How can a small helical protein grip a surface where short hydrophobic side chains lie among charged groups and exposed backbone? This site, built from helices, loops and strands, belongs to a DUF4868 domain-containing protein from Sphingomonadales.

The target sequence, possibly one domain of the protein: MAIPAALINFDIQDAGLTVWLFKKSGGAAGTAPTYTGRWITTEDDLDAALKSAIDDARADIEEVQEYGLLAQNNEGSALLIDTAETHAGLIVGQTANPVPQKKVKNEKEIVNTSFFVVRLTHNGSVLHAVRKTDASWKTKQRKGLIDIGFRDSALELDDAPRFSLSKYVDFFIADDRIIIPHKANFESVLNYRQAHANEF

The starting design, a 76-residue minibinder: SDGERIDALLESGGEALARLSEEAQRRLDAERASRLMYHYAQRFQEIMARASEMSPEEVERELRELLRELARAVRQ

Computed backbone of the complex, before any changes:
């Protein structure tokens, strides 16, 4: 089974880049979640770091095999599923349209982001790289602390929120195919197991 | 200018598309909402890609038709 050309031939380094932060809500007991995306401005250094990480994650994929609920992939392999077999349209349908009303306006809209999406565009082609967020995106619960940074040979108050992102990509959306290096996170982001529980 | 008019139409059309996409998630099962949002996002992208070669009147007409079709599919 060949790695999709839409992924392999995509020019990541020359692509335009837009970051989308998604919050997932609902999806209890056999219902699909609601996805709310907001886009955010990124600086050139972050764009370059994201492109480099995405390029490396793509390069790590040596082979693909068909997705199945019992399928497993090893290091250097990824699972493959048709986009239409998933609810990825709830993501792609939003990231295509970066209206000003959906722009992040304040930190409250960033905290508790469920997954981080990079939309890359080049010559009419589109690639999405999706990552589930970690605990650094959740509301801080540390009381009684003063965060201190070091800059220019002095200690300073560090009152800026900090968010961490995995360098790996949990799944790519490339046209009509989804390429999945991280099965569990793919299933979590798209509620795939829950939406298809009756088929198991 | 025509460029400014087209930009305004694309912004207004995008706002309407975003509202209909949110409505689709509320009203439809996830499989149907996902398929509609994917399809109409692609059609909107195609209009944006061709917009510099179109008149403002052509952009408005295509956006109006796209939004009307989506609204019908969401609100049935």
């Amino acid at each position: 089974m060949a790695i999709p050309a839409a992924l392999i031939n995509f020019d990541i380094q020359d692509a335009g880049l837009t970051v989308w932060l998604f919050k997932k809500s609902g999806g209890a007991a056999g219902t699909a979640p609601t996805y709310t995306g907001r886009w955010i401005t990124t600086e050139d250094d972050l764009d370059a770091a994201l492109k480099s990480a995405i390029d490396d994650a793509r390069a790590d994929i040596e082979e693909v095999q068909e997705y199945g609920l019992l399928a497993q992939n090893n290091e250097g392999s990824a699972l493959l599923i048709d986009t239409a077999e998933t609810h990825a349209g709830l993501i792609v349908g939003q990231t295509a349209n970066p209206v000003p009303q959906k722009k992040v306006k304040n930190e409250k809209e960033i905290v508790n982001t469920s997954f981080f999406v990079v939309r890359l565009t080049h010559n009419g082609s589109v690639l999405h790289a999706v990552r589930k967020t970690d605990a650094s995106w959740k509301t801080k619960q540390r009381k009684g602390l003063i965060d201190i940074g070091f800059r220019d040979s002095a200690l300073e108050l560090d009152d800026a929120p900090r968010f961490s992102l995995s360098k790996y990509v949990d799944f790519f959306i490339a046209d009509d195919r989804i390429i999945i290096p991280h099965k569990a996170n793919f299933e979590s982001v798209l509620n795939y197991r829950q939406a298809h529980a009756n088929e198991f | 200018s025509d460029g400014e008019r087209i930009d305004a139409l694309l912004e207004s059309g995008g706002e309407a598309l975003a509202r209909l996409s949110e409505e689709a998630q509320r009203r439809l099962d996830a499989e149907r909402a996902s398929r509609l949002m994917y399809h109409y996002a692609q059609r909107f992208q195609e209009i944006m890609a061709r917009a510099s070669e179109m008149s403002p009147e052509e952009v408005e007409r295509e956006l109006r038709e796209l939004l009307r079709e989506l609204a019908r599919a969401v609100r049935q």

All structures and binding effects here are computed, and none is measured. Every replacement is made in the binder, on the best design so far.

## Mutant 1

Q: What does Glu15Leu/Met37Leu do to the starting design?

A: Predicted binding is greatly reduced. In the binder's first helix, Leu15 gives up glutamate's hydrogen bond to target Gln101, although it rests against that residue and Val99. In the second helix, Met37 lies against target Leu90, which the shorter, branched Leu37 only grazes. Either loss could matter, and the starting design stays.

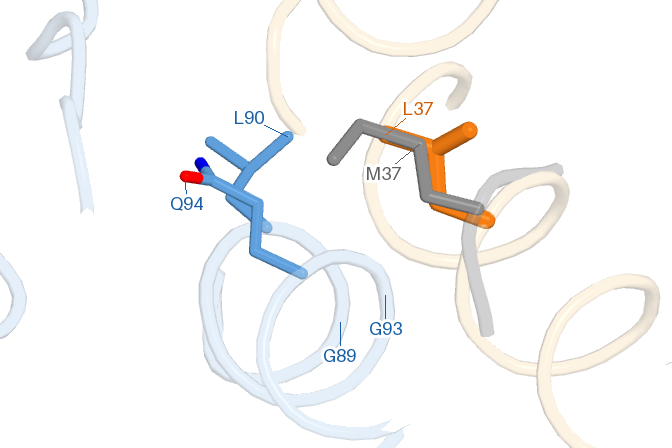
Met37Leu, with the old side chain gray, the new one orange, and target Gly89, Leu90, Gly93 and Gln94 blue. Only one of the repeated predictions is pictured each time, with dashes for its possible hydrogen bonds; only those that persist from model to model count as bonds in the text.

## Mutant 2

Q: How does Glu15Ile/Leu17Phe/Glu22Asp, all in the first helix, fare?

A: This mutant is more likely to bind, by the model, and becomes the best design so far. Ile15 also trades the hydrogen bond to target Gln101 for contact with Val99, so that bond appears dispensable. Phe17 brushes target Gly93, Ala96 and Asn97, where leucine grazes only Asn97, and Asp22 preserves the salt bridge to target Lys102. Binder Ala18 and Met37 now meet target Val99 and Gly93, respectively. Better nonpolar fit may explain the gain, though no single replacement can be credited.

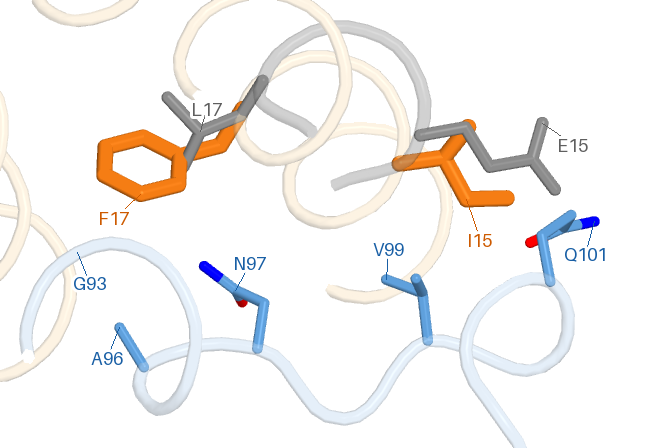
Glu15Ile/Leu17Phe beside target Gly93, Ala96, Asn97, Val99 and Gln101.

## Mutant 3

Q: What follows from Gly14Thr/Glu31Asp?

A: The pair is predicted to be strongly deleterious. Beforehand, Gly14 in the first helix skims target Asn97 and Val99, and Glu31 in the second skims target His87. The mutant cannot be placed reliably, so its contacts are unknown. A branched threonine may fit poorly where glycine sits.

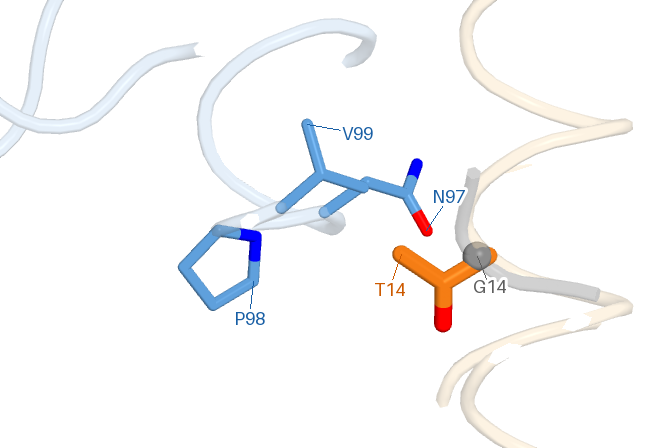
Gly14Thr near target Asn97, Pro98 and Val99.

## Mutant 4

Q: And Gly13Ala/Asp22Glu, both in the first helix?

A: Predicted binding is sharply reduced. Neither residue at position 13 holds a target contact, and Glu22 still pairs with target Lys102. However, binder Ala18 loses target Val99, while binder Gln25 exchanges its packing against target Thr34 and Tyr35 for Leu90. The added methyl or the longer acid may shift the helix.

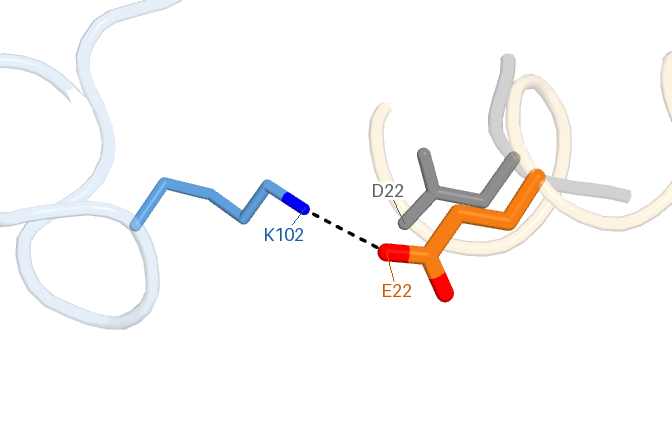
Asp22Glu with target Lys102.

## Mutant 5

Q: Does Met48Gln/Glu53Arg make a difference?

A: Predicted binding is improved, and both replacements carry forward. Gln48, in the second helix, grazes target Ala96 and Asn97 just as methionine does. Position 53, in a loop, has no lasting target contact before or after, and binder Ile15 loses its contact with target Gln101. The contacts do not explain this gain.

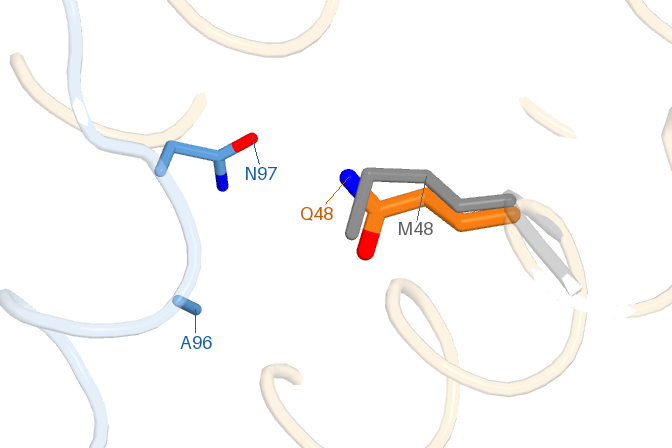
Met48Gln beside target Ala96 and Asn97.

## Mutant 6

Q: What should we expect of Gly14Asn/Asp22Trp?

A: By the model, this mutant is far less likely to bind, and no dependable complex emerges. Tryptophan is bulky and uncharged, so it cannot reproduce aspartate's salt bridge to target Lys102. Asparagine adds a side chain where Gly14 approaches target Asn97 and Val99. Either could be responsible.

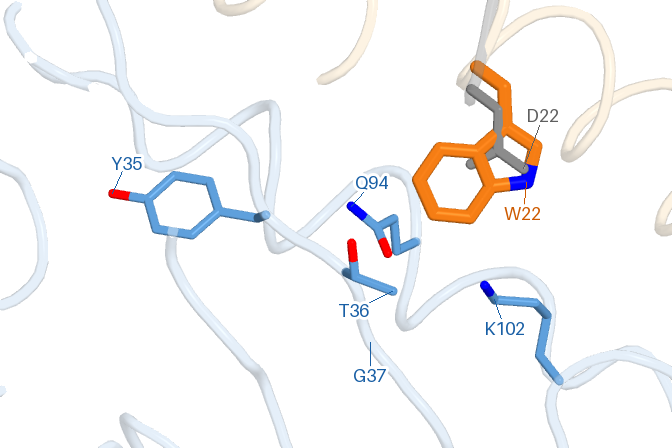
Asp22Trp among target Tyr35, Thr36, Gly37, Gln94 and Lys102.

## Mutant 7

Q: Where does Phe17Leu/Ala30Leu lead?

A: Predicted binding is reduced. Phe17 by now rests on target Gly93, whose lack of a side chain lets a ring approach the backbone, whereas Leu17 merely brushes target Asn97. In the second helix, Leu30 keeps alanine's contact with target His87 and adds Ala32 and Pro33. Yet binder Met37 loses target Gly93, and binder Ser34 loses its hydrogen bond to the backbone of target Thr86. The added contacts apparently fail to compensate.

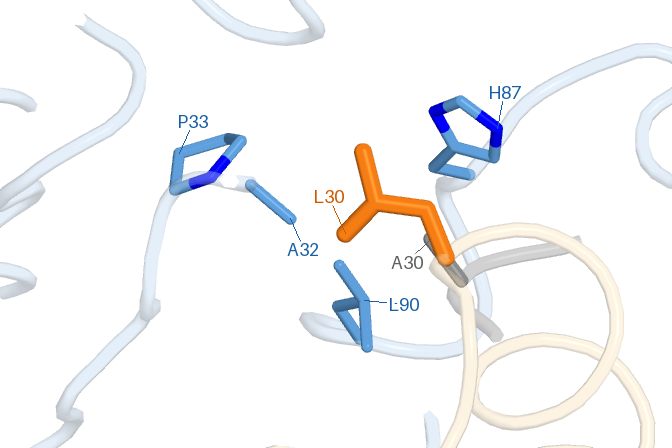
Ala30Leu with target Ala32, Pro33, His87 and Leu90.

## Mutant 8

Q: What happens with Asp22Ala/Ala33Pro/Arg35Gln?

A: The combination is predicted to be highly deleterious, leaving the binder's placement uncertain. Ala22 removes the charge that pairs with target Lys102. Proline may distort the second helix where Ala33 skims target Leu90. Along that helix, glutamine replaces an arginine that lies against target Ala84 and hydrogen bonds to its backbone. Their effects cannot be separated.

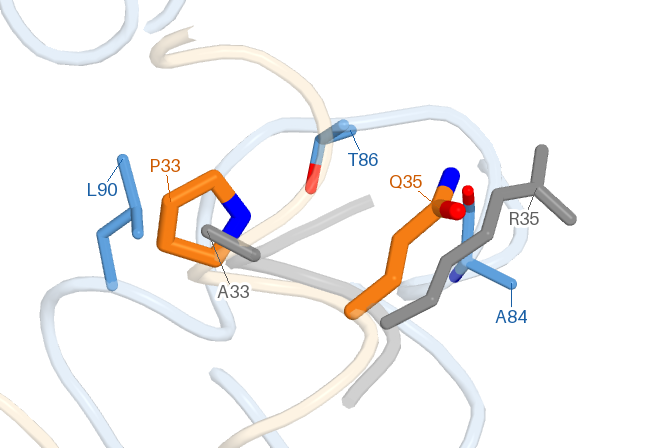
Arg35Gln/Ala33Pro, overlaid on the earlier design's pose, with target Ala84, Thr86 and Leu90.

## Mutant 9

Q: How about Glu31Arg/Gln45Leu, both in the second helix?

A: The pair is predicted to be beneficial, giving a new best design so far. Whereas Glu31 only grazes target His87, Arg31 lies against target Glu85 and forms a salt bridge with it. Binder Arg35 gains a bridge to the same glutamate. Leu45 extends glutamine's contact with target Val126 to Gly124 and Ser125. Complementary charge and broader packing plausibly both contribute.

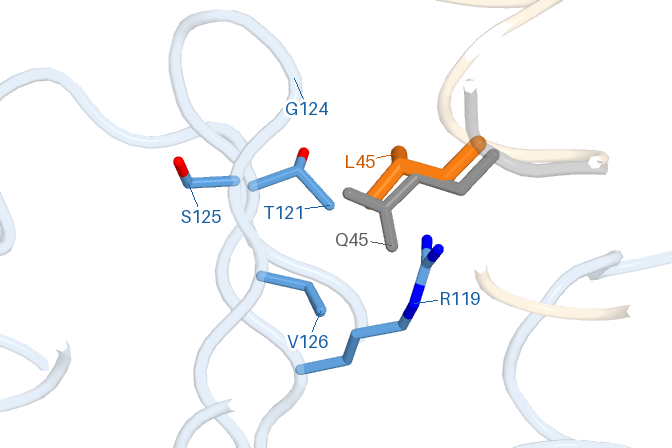
Gln45Leu beside target Arg119, Thr121, Gly124, Ser125 and Val126.

## Mutant 10

Q: What is the effect of Gly14Gln/Asp22Ile/Gln25Leu?

A: Predicted binding is greatly reduced, with no trustworthy bound arrangement. Gln25, in the first helix, sits against target Thr34 and Tyr35 and hydrogen bonds to the latter's backbone, a bond leucine's side chain cannot make. Ile22 likewise cannot pair with target Lys102. Losing both polar links is a plausible cause, as is the added bulk at position 14.

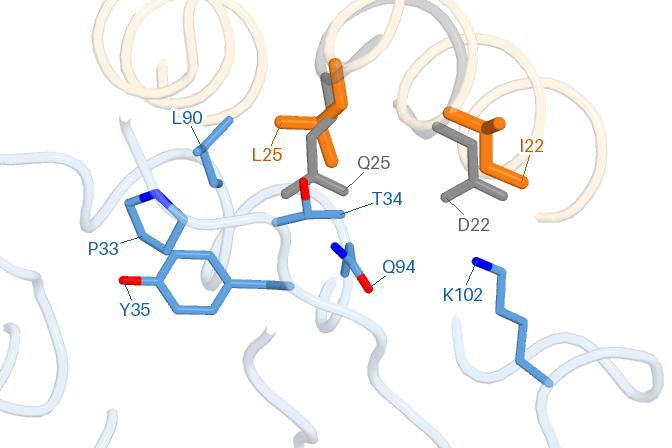
Gln25Leu/Asp22Ile, superimposed on the earlier design's pose, near target Thr34, Tyr35, Leu90 and Lys102.

## Mutant 11

Q: How does Gly14Ala/Arg31Glu compare?

A: It is much less likely to bind, by the model. Ala14 makes firmer contact with target Asn97 than glycine does, but binder Phe17 leaves target Gly93. Glu31 loses the salt bridge to target Glu85 and only brushes His87, while binder Arg35 lets go of target Ala84. Repulsion between the two glutamates is a reasonable inference, though alanine may also displace the first helix.

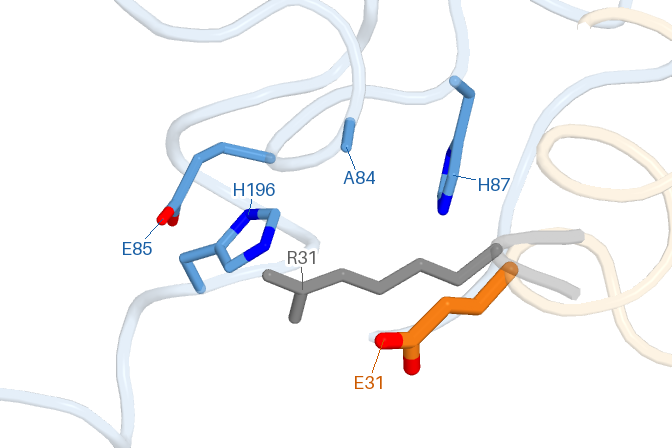
Arg31Glu with target Ala84, Glu85, His87 and His196.

## Mutant 12

Q: What comes of Ala18Ile/Asp22Gly?

A: Predicted binding is steeply reduced, and the mutant has no convincing position on the target. Ala18 already meets target Val99, so isoleucine may be too large there. Glycine removes the acid facing target Lys102 and may also loosen the first helix.

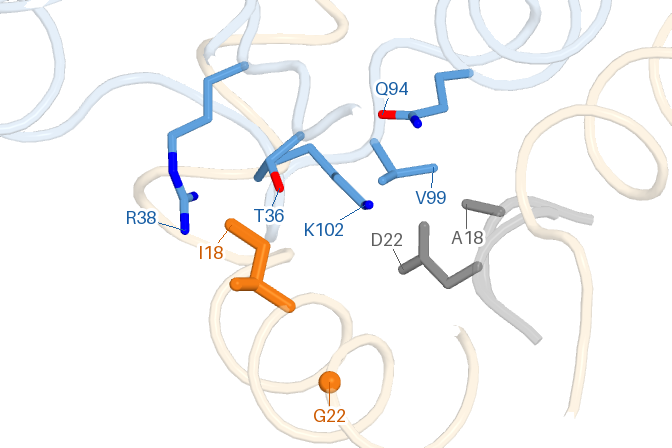
Ala18Ile/Asp22Gly, placed on the earlier design's pose, near target Gln94, Val99 and Lys102.

## Mutant 13

Q: And Ala33Val/Gln42Glu, in the second helix?

A: These replacements together are predicted to be severely deleterious, and the new contacts cannot be assigned. Both original residues touch the target only lightly, Ala33 at Leu90 and Gln42 at Val126 and Asp175. Valine is bulkier than alanine and less suited to a helix, while Glu42 could repel target Asp175. Light contact evidently does not guarantee freedom to change.

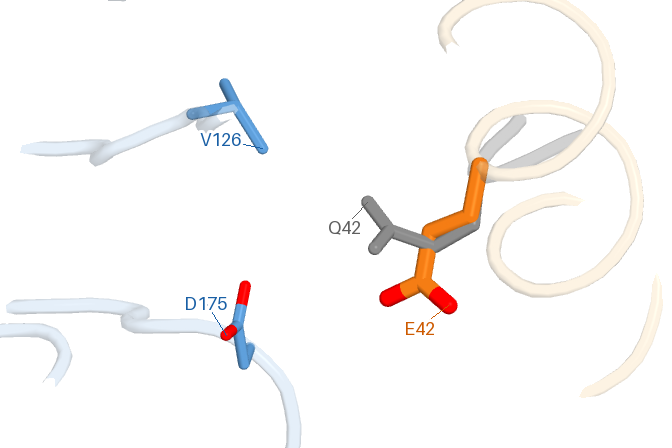
Gln42Glu, overlaid on the earlier design's pose, with target Val126 and Asp175.

## Mutant 14

Q: What does Ala33Phe/Arg35Tyr/Met37Asn bring?

A: The model makes this mutant far less likely to bind and gives it no reliable placement. Tyr35 lacks the charge that arginine offers target Glu85. Asn37 puts a short polar group where methionine covers target Gly93, and Phe33 may crowd target Leu90. Any of these could unseat the second helix.

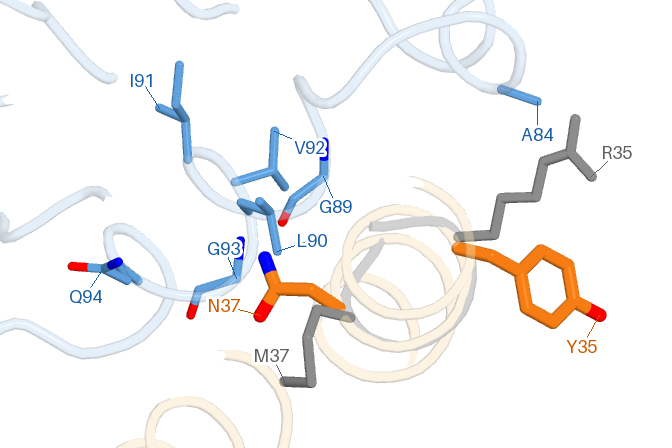
Arg35Tyr/Met37Asn, superimposed on the earlier design's pose, near target Ala84, Gly89, Leu90 and Gly93.

## Mutant 15

Q: How does the design respond to Gln25Met/Ala30His?

A: Predicted binding is reduced by a wide margin. Met25 loses glutamine's hold on target Thr34 and Tyr35, including the backbone hydrogen bond, and His30 loses alanine's contact with target His87. Neither finds a consistent new partner. Binder Phe17 and Arg31 also part from target Gly93 and Glu85, suggesting that the whole binder shifts.

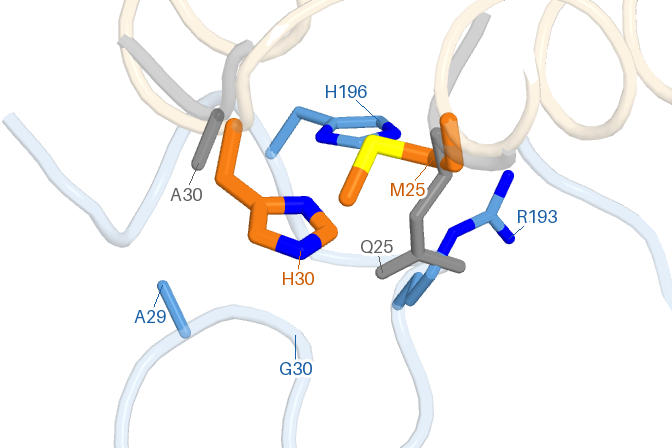
Gln25Met/Ala30His, with the earlier binder laid onto the new pose, near target Ala29, Gly30, Arg193 and His196.

## Mutant 16

Q: What results from Leu45Asn/Gln48His?

A: The pair is predicted to be about neutral and is not carried forward. Asn45 exchanges leucine's packing against target Gly124, Ser125 and Val126 for a hydrogen bond to the Gly124 backbone. His48 loses glutamine's faint contact with target Ala96 and Asn97. The new bond may roughly offset the lost packing.

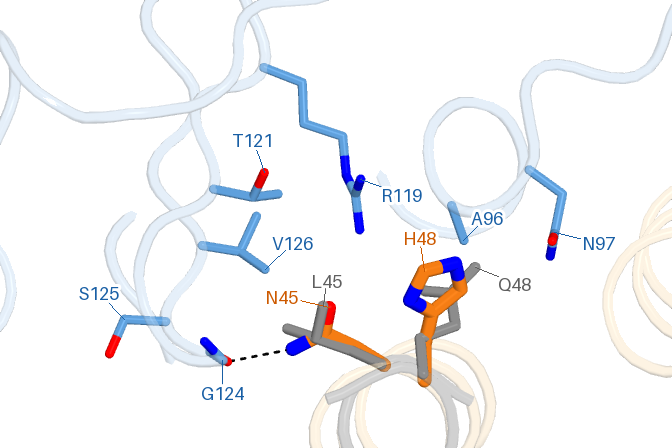
Leu45Asn/Gln48His with target Ala96, Asn97, Gly124, Ser125 and Val126.

## What this target wants

The overall best design combines mutants 2, 5 and 9, giving Glu15Ile/Leu17Phe/Glu22Asp/Glu31Arg/Gln45Leu/Met48Gln/Glu53Arg. Its predicted binding is greatly improved over the start, and its interface is modelled with confidence.

Its sequence: SDGERIDALLESGGIAFARLSDEAQRRLDARRASRLMYHYAQRFLEIQARASRMSPEEVERELRELLRELARAVRQ

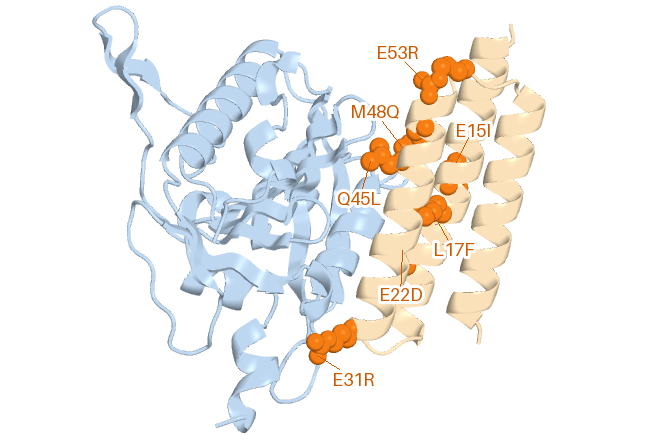
The final complex, with the target pale blue, the binder pale orange, and side chains that differ from the start as orange spheres.

On the binder's first helix, the predictions favor nonpolar Ile15 and small Ala18 against target Val99, and aromatic Phe17 over target Gly93. Two polar links accompany them: Asp22 to target Lys102, and Gln25 to the backbone of target Tyr35.

On the second helix, they favor positive Arg31 and Arg35 around target Glu85, small Ala30 against target His87, and flexible Met37 over target Gly93. Position 45 appears to accept either packing or hydrogen bonding near target Gly124. Binder Ser34 hydrogen bonds to the target backbone at Thr86 and Gly89, as binder Tyr38 does at Asp175 and Asp176, while binder Ala41 and Phe44 meet target Val92 and Asn97. These four binder positions are never varied, so their preferences are untested.

The predictions favor keeping the binder's Gly13, Gly14 and Ala33, and avoiding an uncharged residue at 22, a nonpolar one at 25, or an acid at 31 or 42. Because every mutant combines replacements, each preference remains an inference. Together they point to close nonpolar packing, flanked by matched charges and hydrogen bonds to the target's backbone.